# Fitting a nanobody to a TonB C-terminal domain

Let's begin with an arginine. It stood on a helix of our target, a TonB C-terminal domain-containing protein from Spirosoma, as a long, charged side chain among leucine, valine and isoleucine neighbours.

The target sequence: MLYHYSRLTFSQLYNSTMTPSQSNTGAINPVFPGGALALQRFVDQTKQPVSPPASETVFVEFVVNVDGSVSDYTVLKGAGMEADLEAVRIVSIMPEWTPGTIDGEPARFKFVLPIPFKD

The starting nanobody: QVQLQESGGGLEQPGGSLRLSCATSGVISNFVFLGWYRQAPGKQRELVATFIQRSQTMYADFVEGRFTISRDNAKNTVYLQMNGLRPEDTAVYYCHATEPDRGKITDTDYWGQGTQVTVSS

Predicted starting complex, target first:
């Protein structure tokens, strides 16, 4: 299967109007159900406390597939073992996304989600 | 329903080795997490090592390179090779697996019954 990889951070997806596909790539990013604010709310509501408390952000890479499913989770930057496992759990239970497209064709997108563990 | 069954625990001398096995009734490539926790008397259960999906592994700091997690997808079995055993490794070791439960708030967790590892002092 051919992949069209475009690496997105939470900030880039959250501010999609600030990083438009008008850079001549023809790419339209995947969309979480309800958009960037719903994604932020999902993370905040789903995240469970970790022990010991982490003070940094976990960066989880994953793929949004052409059917909107999420797979291929990897911790790119950790913040402690319990935080890392919790971040993967959050990503693993995501609902289906609206898939992204390249030149009008559904494509697989690689996405990096920062999940903060402050407090 | 996934069932997990550990084996390979026992009594060992400091510096010795044990290999734990966990046979699963499910296809292990489908798990989000698949690995090992331990619980010593008077302590909370703690992660030892786990796979994240197919290939990324994570080890607790106390492992210090002494343990290696591995698996055999054809046998639906995960292993923990434990070398350089110390008295503080004495605990019940539990196999743990998590399946994704798309569209729900939580994953589904499965636990084995545990296997005792005892390292003499």
């Amino acid at each position: 299967m051919l992949y069209h990889y475009s690496r997105l951070t939470f900030s880039q997806l959250y501010n999609s109007t600030m990083t438009p596909s008008q850079s001549n790539t023809g790419a339209i990013n995947p969309v979480f159900p309800g958009g960037a604010l719903a994604l932020q709310r999902f993370v905040d509501q789903t995240k469970q406390p970790v022990s010991p408390p982490a003070s940094e952000t976990v960066f989880v890479e994953f793929v949004v597939n052409v059917d909107g499913s999420v797979s291929d989770y990897t911790v790119l930057k950790g913040a402690g073992m319990e935080a890392d496992l919790e971040a993967v759990r959050i990503v693993s239970i995501m609902p289906e996304w609206t898939p992204g497209t390249i030149d009008g064709e559904p494509a697989r997108f690689k996405f990096v989600l920062p999940i903060p563990f402050k407090d | 329903q996934v069932q997990l069954q550990e084996s390979g625990g026992g009594l060992e001398q400091p510096g010795g080795s044990l290999r734990l096995s966990c046979a699963t009734s499910g296809v292990i490539s489908n798990f989000v997490f698949l690995g090992w926790y331990r619980q010593a008397p008077g302590k909370q259960r703690e992660l030892v090592a786990t796979f994240i999906q197919r290939s990324q592994t994570m080890y607790a700091d106390f492992v210090e390179g002494r343990f290696t997690i591995s698996r055999d997808n054809a046998k639906n079995t995960v292993y923990l090779q434990m070398n350089g055993l110390r008295p503080e490794d004495t605990a019940v070791y539990y196999c743990h697996a998590t399946e994704p439960d798309r569209g729900k708030i939580t994953d589904t967790d499965y636990w084995g019954q545990g296997t005792q590892v005892t390292v003499s002092s």

That arginine was the target's Arg89. Numbering ran sequentially along each chain, without an antibody scheme. A script chose the replacements, making each on the best design so far. Every structure and binding change was computed, and none was measured at the bench.

## Proline 100 to phenylalanine

The first mutant changed proline 100 to phenylalanine in the binder's CDR3 loop, where the proline had grazed the target's Ser92. Predicted binding dropped. The mutant could not be placed reliably, so we had no new contacts to read.

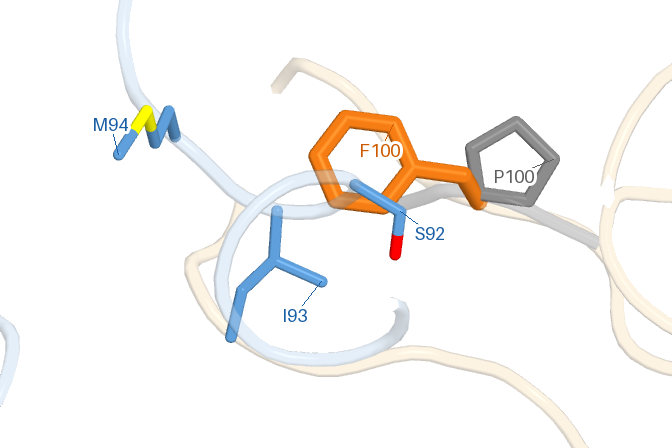
Proline 100 (gray) to phenylalanine (orange), overlaid on the earlier pose, with target Ser92, Ile93 and Met94 (blue). The close-ups each come from a single predicted structure, whose polar contacts are dashed; the description keeps to bonds found in a majority of the models.

## Proline 100 to asparagine

At the same spot beside the target's Ser92 came proline 100 to asparagine. When it was introduced, modelled binding weakened, and the pose was again uncertain. With such different side chains both losing, proline's ring may have been shaping the loop.

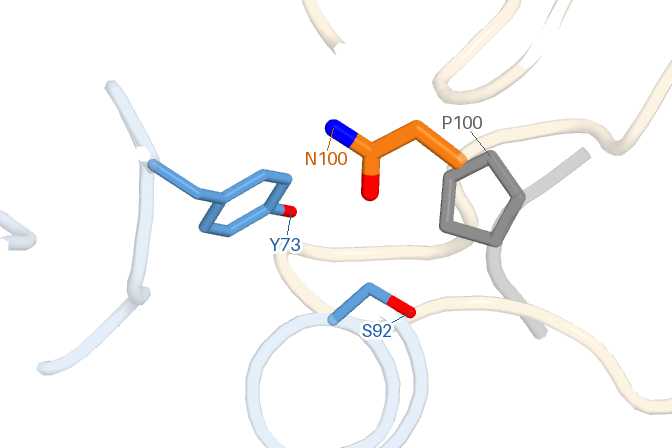
Proline 100 to asparagine, overlaid on the earlier pose, with target Tyr73 and Ser92.

## Glutamine 53 to phenylalanine

In CDR2, Gln53 hydrogen-bonded to the backbone of the target's Asp72 and Tyr73 and rested against Tyr73. Of the starting design and the glutamine 53 to phenylalanine mutant, the starting design was the better predicted binder. No dependable pose emerged; perhaps the ring was too bulky beside that target loop.

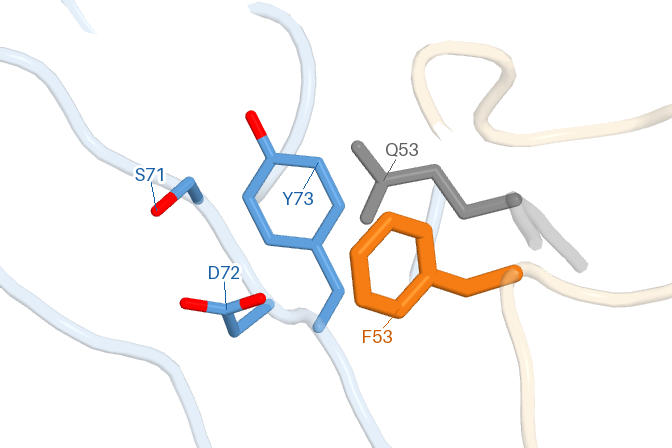
Glutamine 53 to phenylalanine, with target Ser71, Asp72 and Tyr73.

## Glutamine 56 to proline

Further along CDR2, Gln56 lay against Thr74 and Val75 on a target strand, hydrogen-bonding to the Val75 backbone. The prediction classed glutamine 56 to proline as affinity-reducing. Its placement was unresolved, but proline has no hydrogen-bond donor and plausibly could not keep that link.

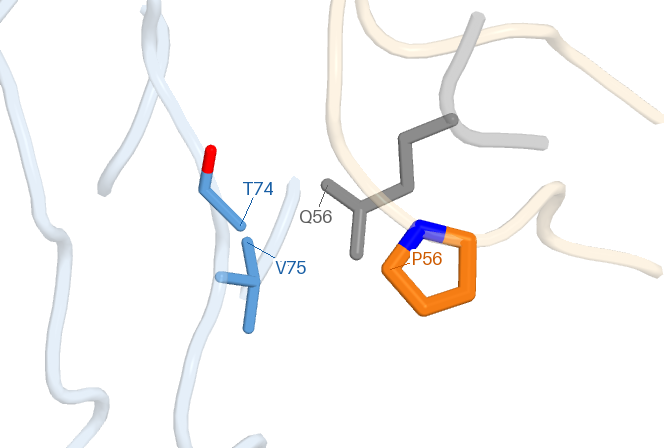
Glutamine 56 to proline, with target Thr74 and Val75.

## Valine 32 to isoleucine

In CDR1, Val32 leaned on the target's Ser92. Given valine 32 to isoleucine, computed binding fell. There was no trustworthy arrangement to inspect, though even one extra carbon might have crowded the helix.

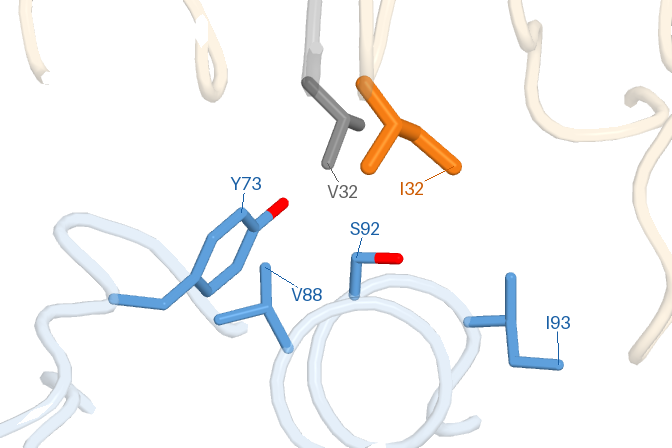
Valine 32 to isoleucine, with target Tyr73, Val88, Ser92 and Ile93.

## Glycine 103 to leucine

Gly103 in CDR3 just brushed the target's Ile93. When glycine 103 to leucine went in, predicted binding weakened. The complex was left in doubt. Glycine permits backbone angles that leucine resists, and the loop may have needed them.

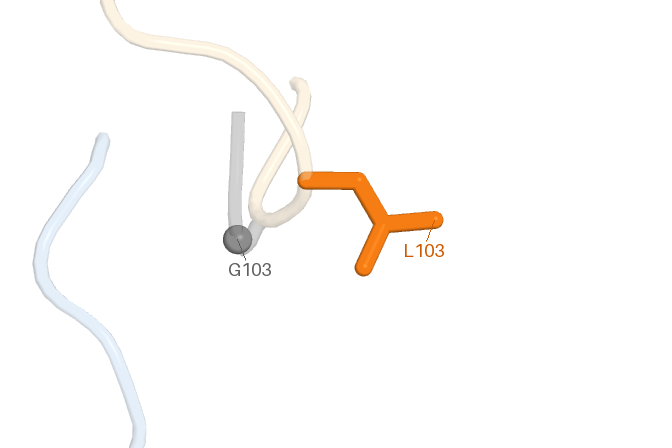
Glycine 103 to leucine, overlaid on the earlier pose, with no target residue near enough to draw.

## Glutamine 56 to histidine

Next came glutamine 56 to histidine, at the binder's link to the target's Thr74 and Val75. Between this mutant and the starting design, the prediction favored the starting design. The pose was unreliable. Histidine can form hydrogen bonds, so glutamine's particular reach and flexibility may have mattered.

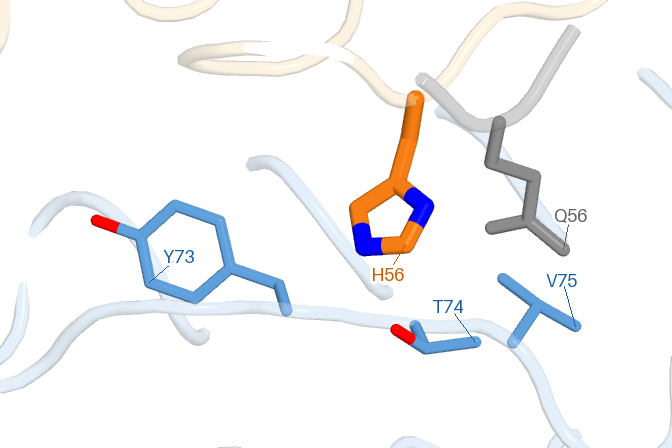
Glutamine 56 to histidine, with target Tyr73, Thr74 and Val75.

## Glutamine 53 to glycine

Glutamine 53 to glycine changed the CDR2 residue that hydrogen-bonded to the target's backbone at Asp72 and Tyr73. It was predicted to be strongly affinity-enhancing, and it became the best design so far.

Gly53 only skimmed the target's Tyr73, the hydrogen bonds were gone, and the binder's Leu47 lost its contact with the target's Leu85. So the contacts did not explain the gain. Since phenylalanine had lost here, I would infer that the loop benefited from less bulk or a freer backbone.

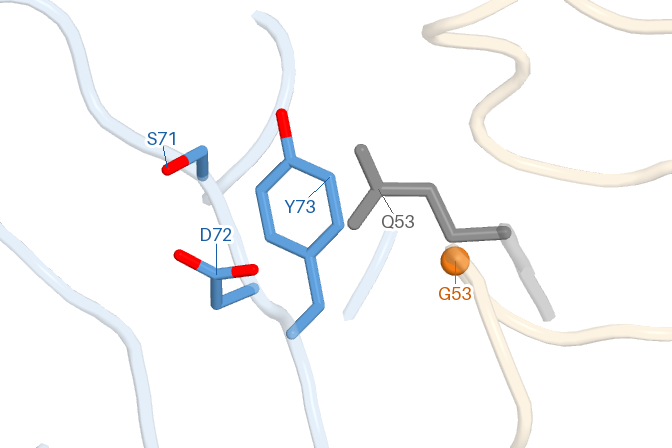
Glutamine 53 to glycine, with target Ser71, Asp72 and Tyr73.

## Phenylalanine 33 to methionine

With Gly53 carried forward, the next replacement was phenylalanine 33 to methionine in CDR1. The ring had covered Leu85, Val88 and Arg89 on the target helix. Predicted binding dropped sharply.

Methionine kept the target's Leu85 and Val88 but missed Arg89, while the binder's Asp107 gained a hydrogen bond to the target's Ser92. A flexible chain probably covered this helix less well than a broad, rigid ring.

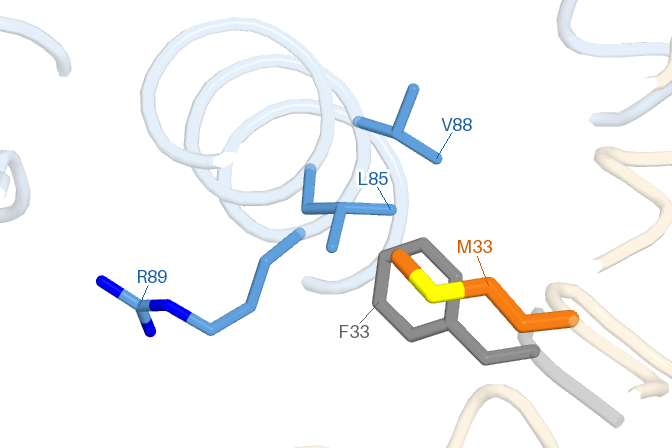
Phenylalanine 33 to methionine, with target Leu85, Val88 and Arg89.

## Isoleucine 52 to proline

Ile52 in CDR2 nestled against the target's Leu85 and Val88. When isoleucine 52 to proline was introduced, modelled binding was greatly weakened, and no credible pose remained. Proline likely removed a well-fitted hydrophobic side chain and may also have bent the backbone.

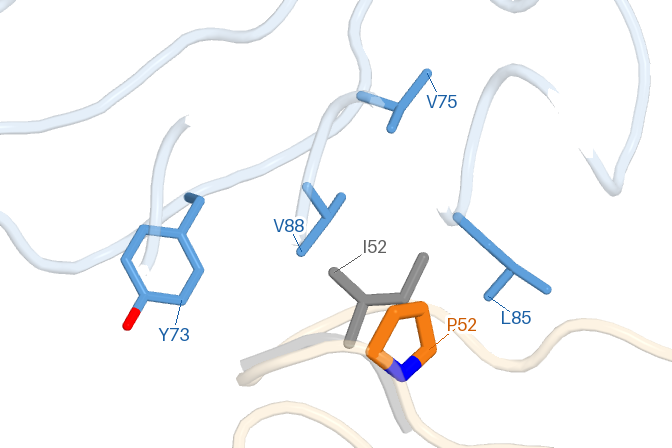
Isoleucine 52 to proline, with target Tyr73, Val75, Leu85 and Val88.

## Arginine 102 to tryptophan

Arg102 in CDR3 made glancing contact with the target's Ser69 and Glu96. Against the arginine 102 to tryptophan mutant, the best design so far was much the better predicted binder.

Tryptophan settled on the target's Ser69, and the binder's Asp107 gained a hydrogen bond to the target's Ser92. However, the binder's Ile52 came off the target's Leu85. Accommodating the large ring may have disturbed the hydrophobic centre.

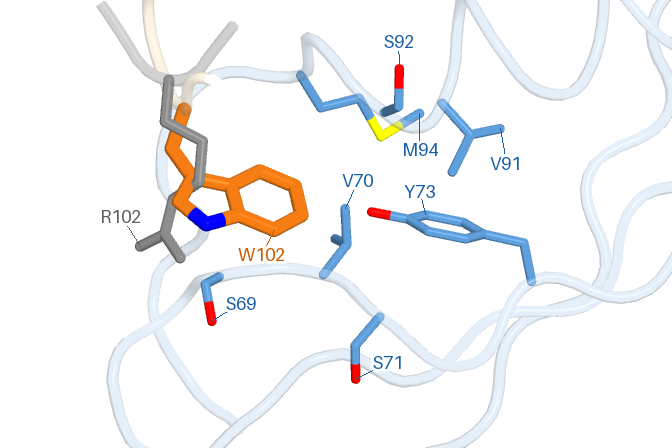
Arginine 102 to tryptophan, with target residues including Ser69, Tyr73 and Ser92.

## Threonine 98 to leucine

Thr98, at the base of CDR3, had no consistent contact with the target. Threonine 98 to leucine was computed to be affinity-enhancing, and it joined Gly53 in the best design so far.

Leucine reached the target's Arg89. Elsewhere, the binder's Arg102, Ile105 and Asp107 gained packing against the target's Ile93, Phe42 and Arg89, respectively. Remember that arginine has a hydrocarbon stem beneath its charge. Leucine probably suited that stem and helped seat the rest of CDR3.

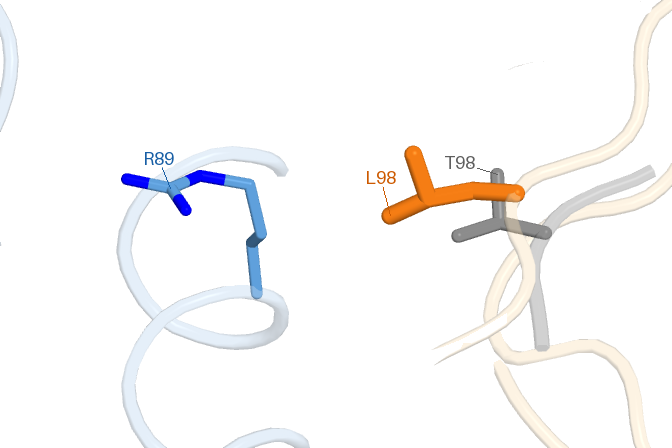
Threonine 98 to leucine, with target Arg89.

## Aspartate 107 to serine

By now Asp107 in CDR3 lay against the target's Arg89 and Ile93 and formed a salt bridge with that arginine. Given aspartate 107 to serine, predicted binding rose, and the replacement was kept.

Serine scarcely reached either residue. The binder's Phe33 also left the target's Arg89, and the binder's Arg102 lost hydrogen bonds to the target's Tyr73 and Val70 backbone. These losses did not account for an improvement. Possibly the salt bridge had not repaid the cost of stripping water from aspartate.

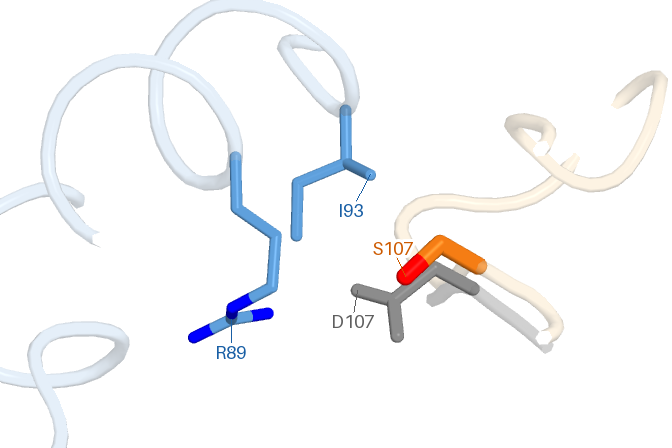
Aspartate 107 to serine, with target Arg89 and Ile93.

## Arginine 54 to histidine

In the design carrying Gly53, Leu98 and Ser107, the binder's Arg54 in CDR2 lightly touched the target's Asp72. Introducing arginine 54 to histidine left modelled binding essentially unchanged, so arginine stayed. Histidine's contact was just as faint, suggesting that little depended on it.

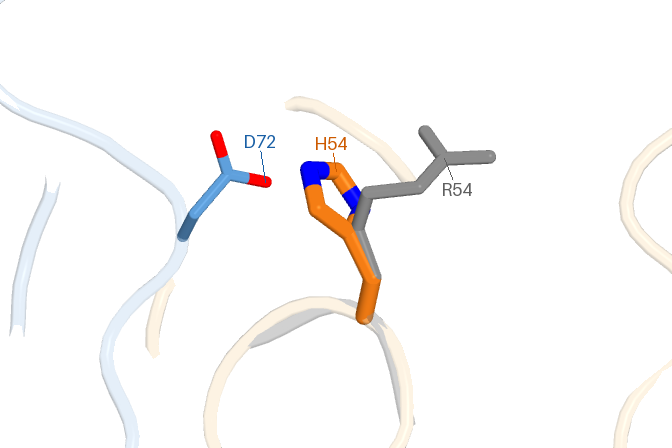
Arginine 54 to histidine, with target Asp72.

## Arginine 54 to lysine

Arginine 54 to lysine altered the same light contact with the target's Asp72. Neither this mutant nor the best design so far was the clearly better predicted binder, and arginine stayed again. Lysine did form a salt bridge with that aspartate, but competition from water may have left little net benefit.

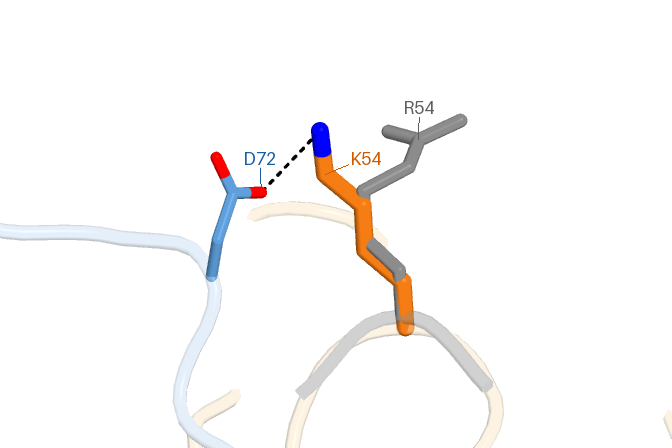
Arginine 54 to lysine, with target Asp72.

## Isoleucine 105 to glutamine

Ile105 in CDR3 rested on the target's Phe42 and Pro95. Isoleucine 105 to glutamine was predicted to be affinity-neutral and was not carried forward.

Glutamine kept both contacts, presumably through its methylene groups. The binder's Arg102 gained hydrogen bonds to the target's Tyr73 and Ser92 backbone, plus packing on its Ile93, without evident benefit.

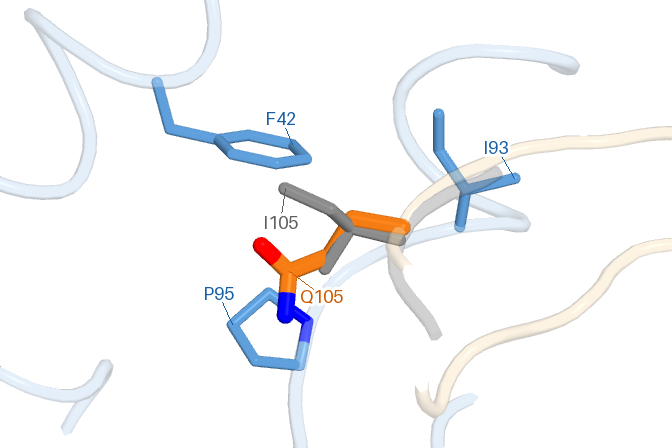
Isoleucine 105 to glutamine, with target Phe42, Ile93 and Pro95.

## Proline 100 to isoleucine

The binder's Pro100 now sat against the target's Ser92. With proline 100 to isoleucine, computed binding fell steeply. Isoleucine met the same serine, so that contact offered no explanation. As with phenylalanine and asparagine, the likely loss was proline's restraint on the CDR3 backbone.

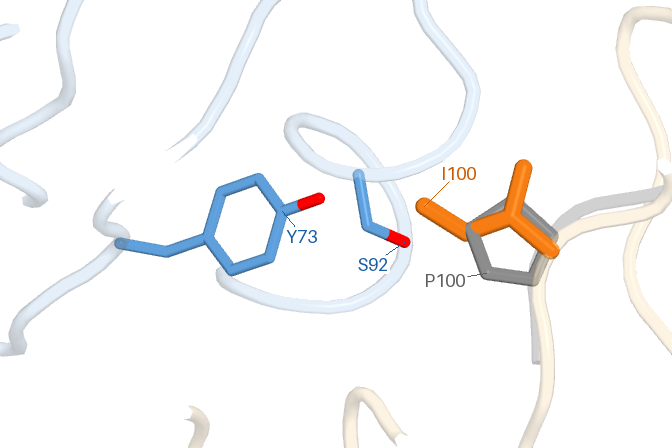
Proline 100 to isoleucine, with target Tyr73 and Ser92.

## Threonine 106 to phenylalanine

Thr106 in CDR3 only grazed the target's Ile93. When threonine 106 to phenylalanine was introduced, predicted binding became much weaker. The ring's contact was equally slight, while the binder's Val32 lost its packing on the target's Tyr73. The added bulk may have shifted the binder's seating.

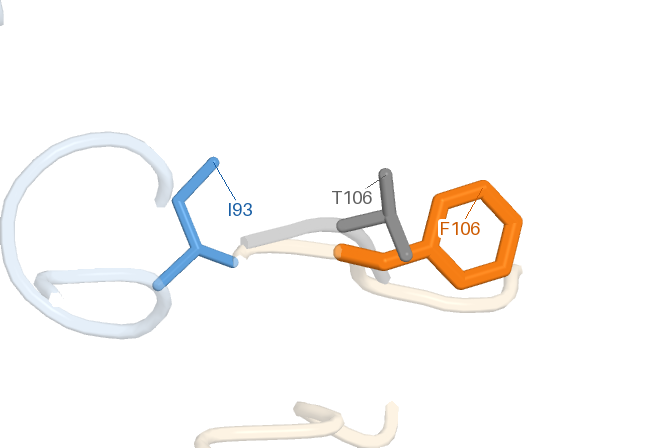
Threonine 106 to phenylalanine, with target Ile93.

## Isoleucine 52 to leucine

Isoleucine 52 to leucine moved a methyl branch in the CDR2 side chain lying on the target's Leu85 and Val88. Of the two designs, the best design so far was expected to bind better.

Leucine merely brushed the target's Tyr73, Val75 and Leu85, although the binder's Phe33 regained the target's Arg89. These side chains are isomers, so shape probably made the difference.

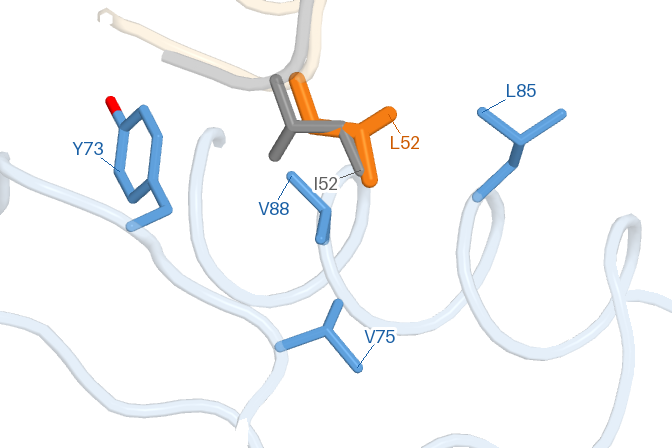
Isoleucine 52 to leucine, with target Tyr73, Val75, Leu85 and Val88.

## The design with Gly53, Leu98 and Ser107

The overall best combined glutamine 53 to glycine, threonine 98 to leucine and aspartate 107 to serine. It was predicted to bind far better than the start, and its interface was modelled with confidence.

The final sequence: QVQLQESGGGLEQPGGSLRLSCATSGVISNFVFLGWYRQAPGKQRELVATFIGRSQTMYADFVEGRFTISRDNAKNTVYLQMNGLRPEDTAVYYCHALEPDRGKITSTDYWGQGTQVTVSS

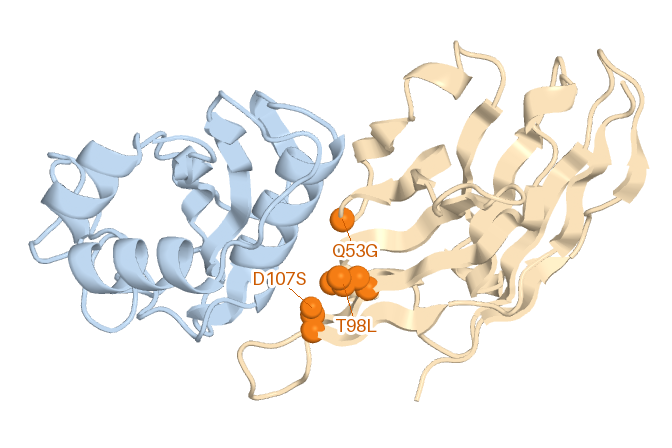
The final complex, with the target pale blue, the binder pale orange and the side chains that differ from the start as orange spheres.

So what did this target want? The predictions favored hydrophobic cover for its helix. The binder's Phe33 and Ile52 lay on the target's Leu85 and Val88, with an aromatic ring preferred at the first position and isoleucine's branching at the second. The binder's framework residues Leu47, Met58 and Ala60 met the target's Met81, though they were never varied. Around the target's Arg89, the predictions favored leucine at binder position 98 and a small, neutral serine at 107, even over a salt bridge.

Beside the helix, they favored the binder's Gln56, hydrogen-bonded to the target's Val75 backbone, and the binder's compact Val32 against the target's Tyr73 and Ser92. The binder's loops did best with glycine at 53 and 103 and proline at 100, probably for reasons of shape. Its position 54 accepted arginine, histidine or lysine, and its position 105 covered the target's Phe42 and Pro95 with either isoleucine or glutamine.

The predictions argued against large hydrophobic replacements at binder positions 53, 102, 103 and 106, against proline at 52 or 56, and against assuming that an added hydrogen bond or salt bridge would help.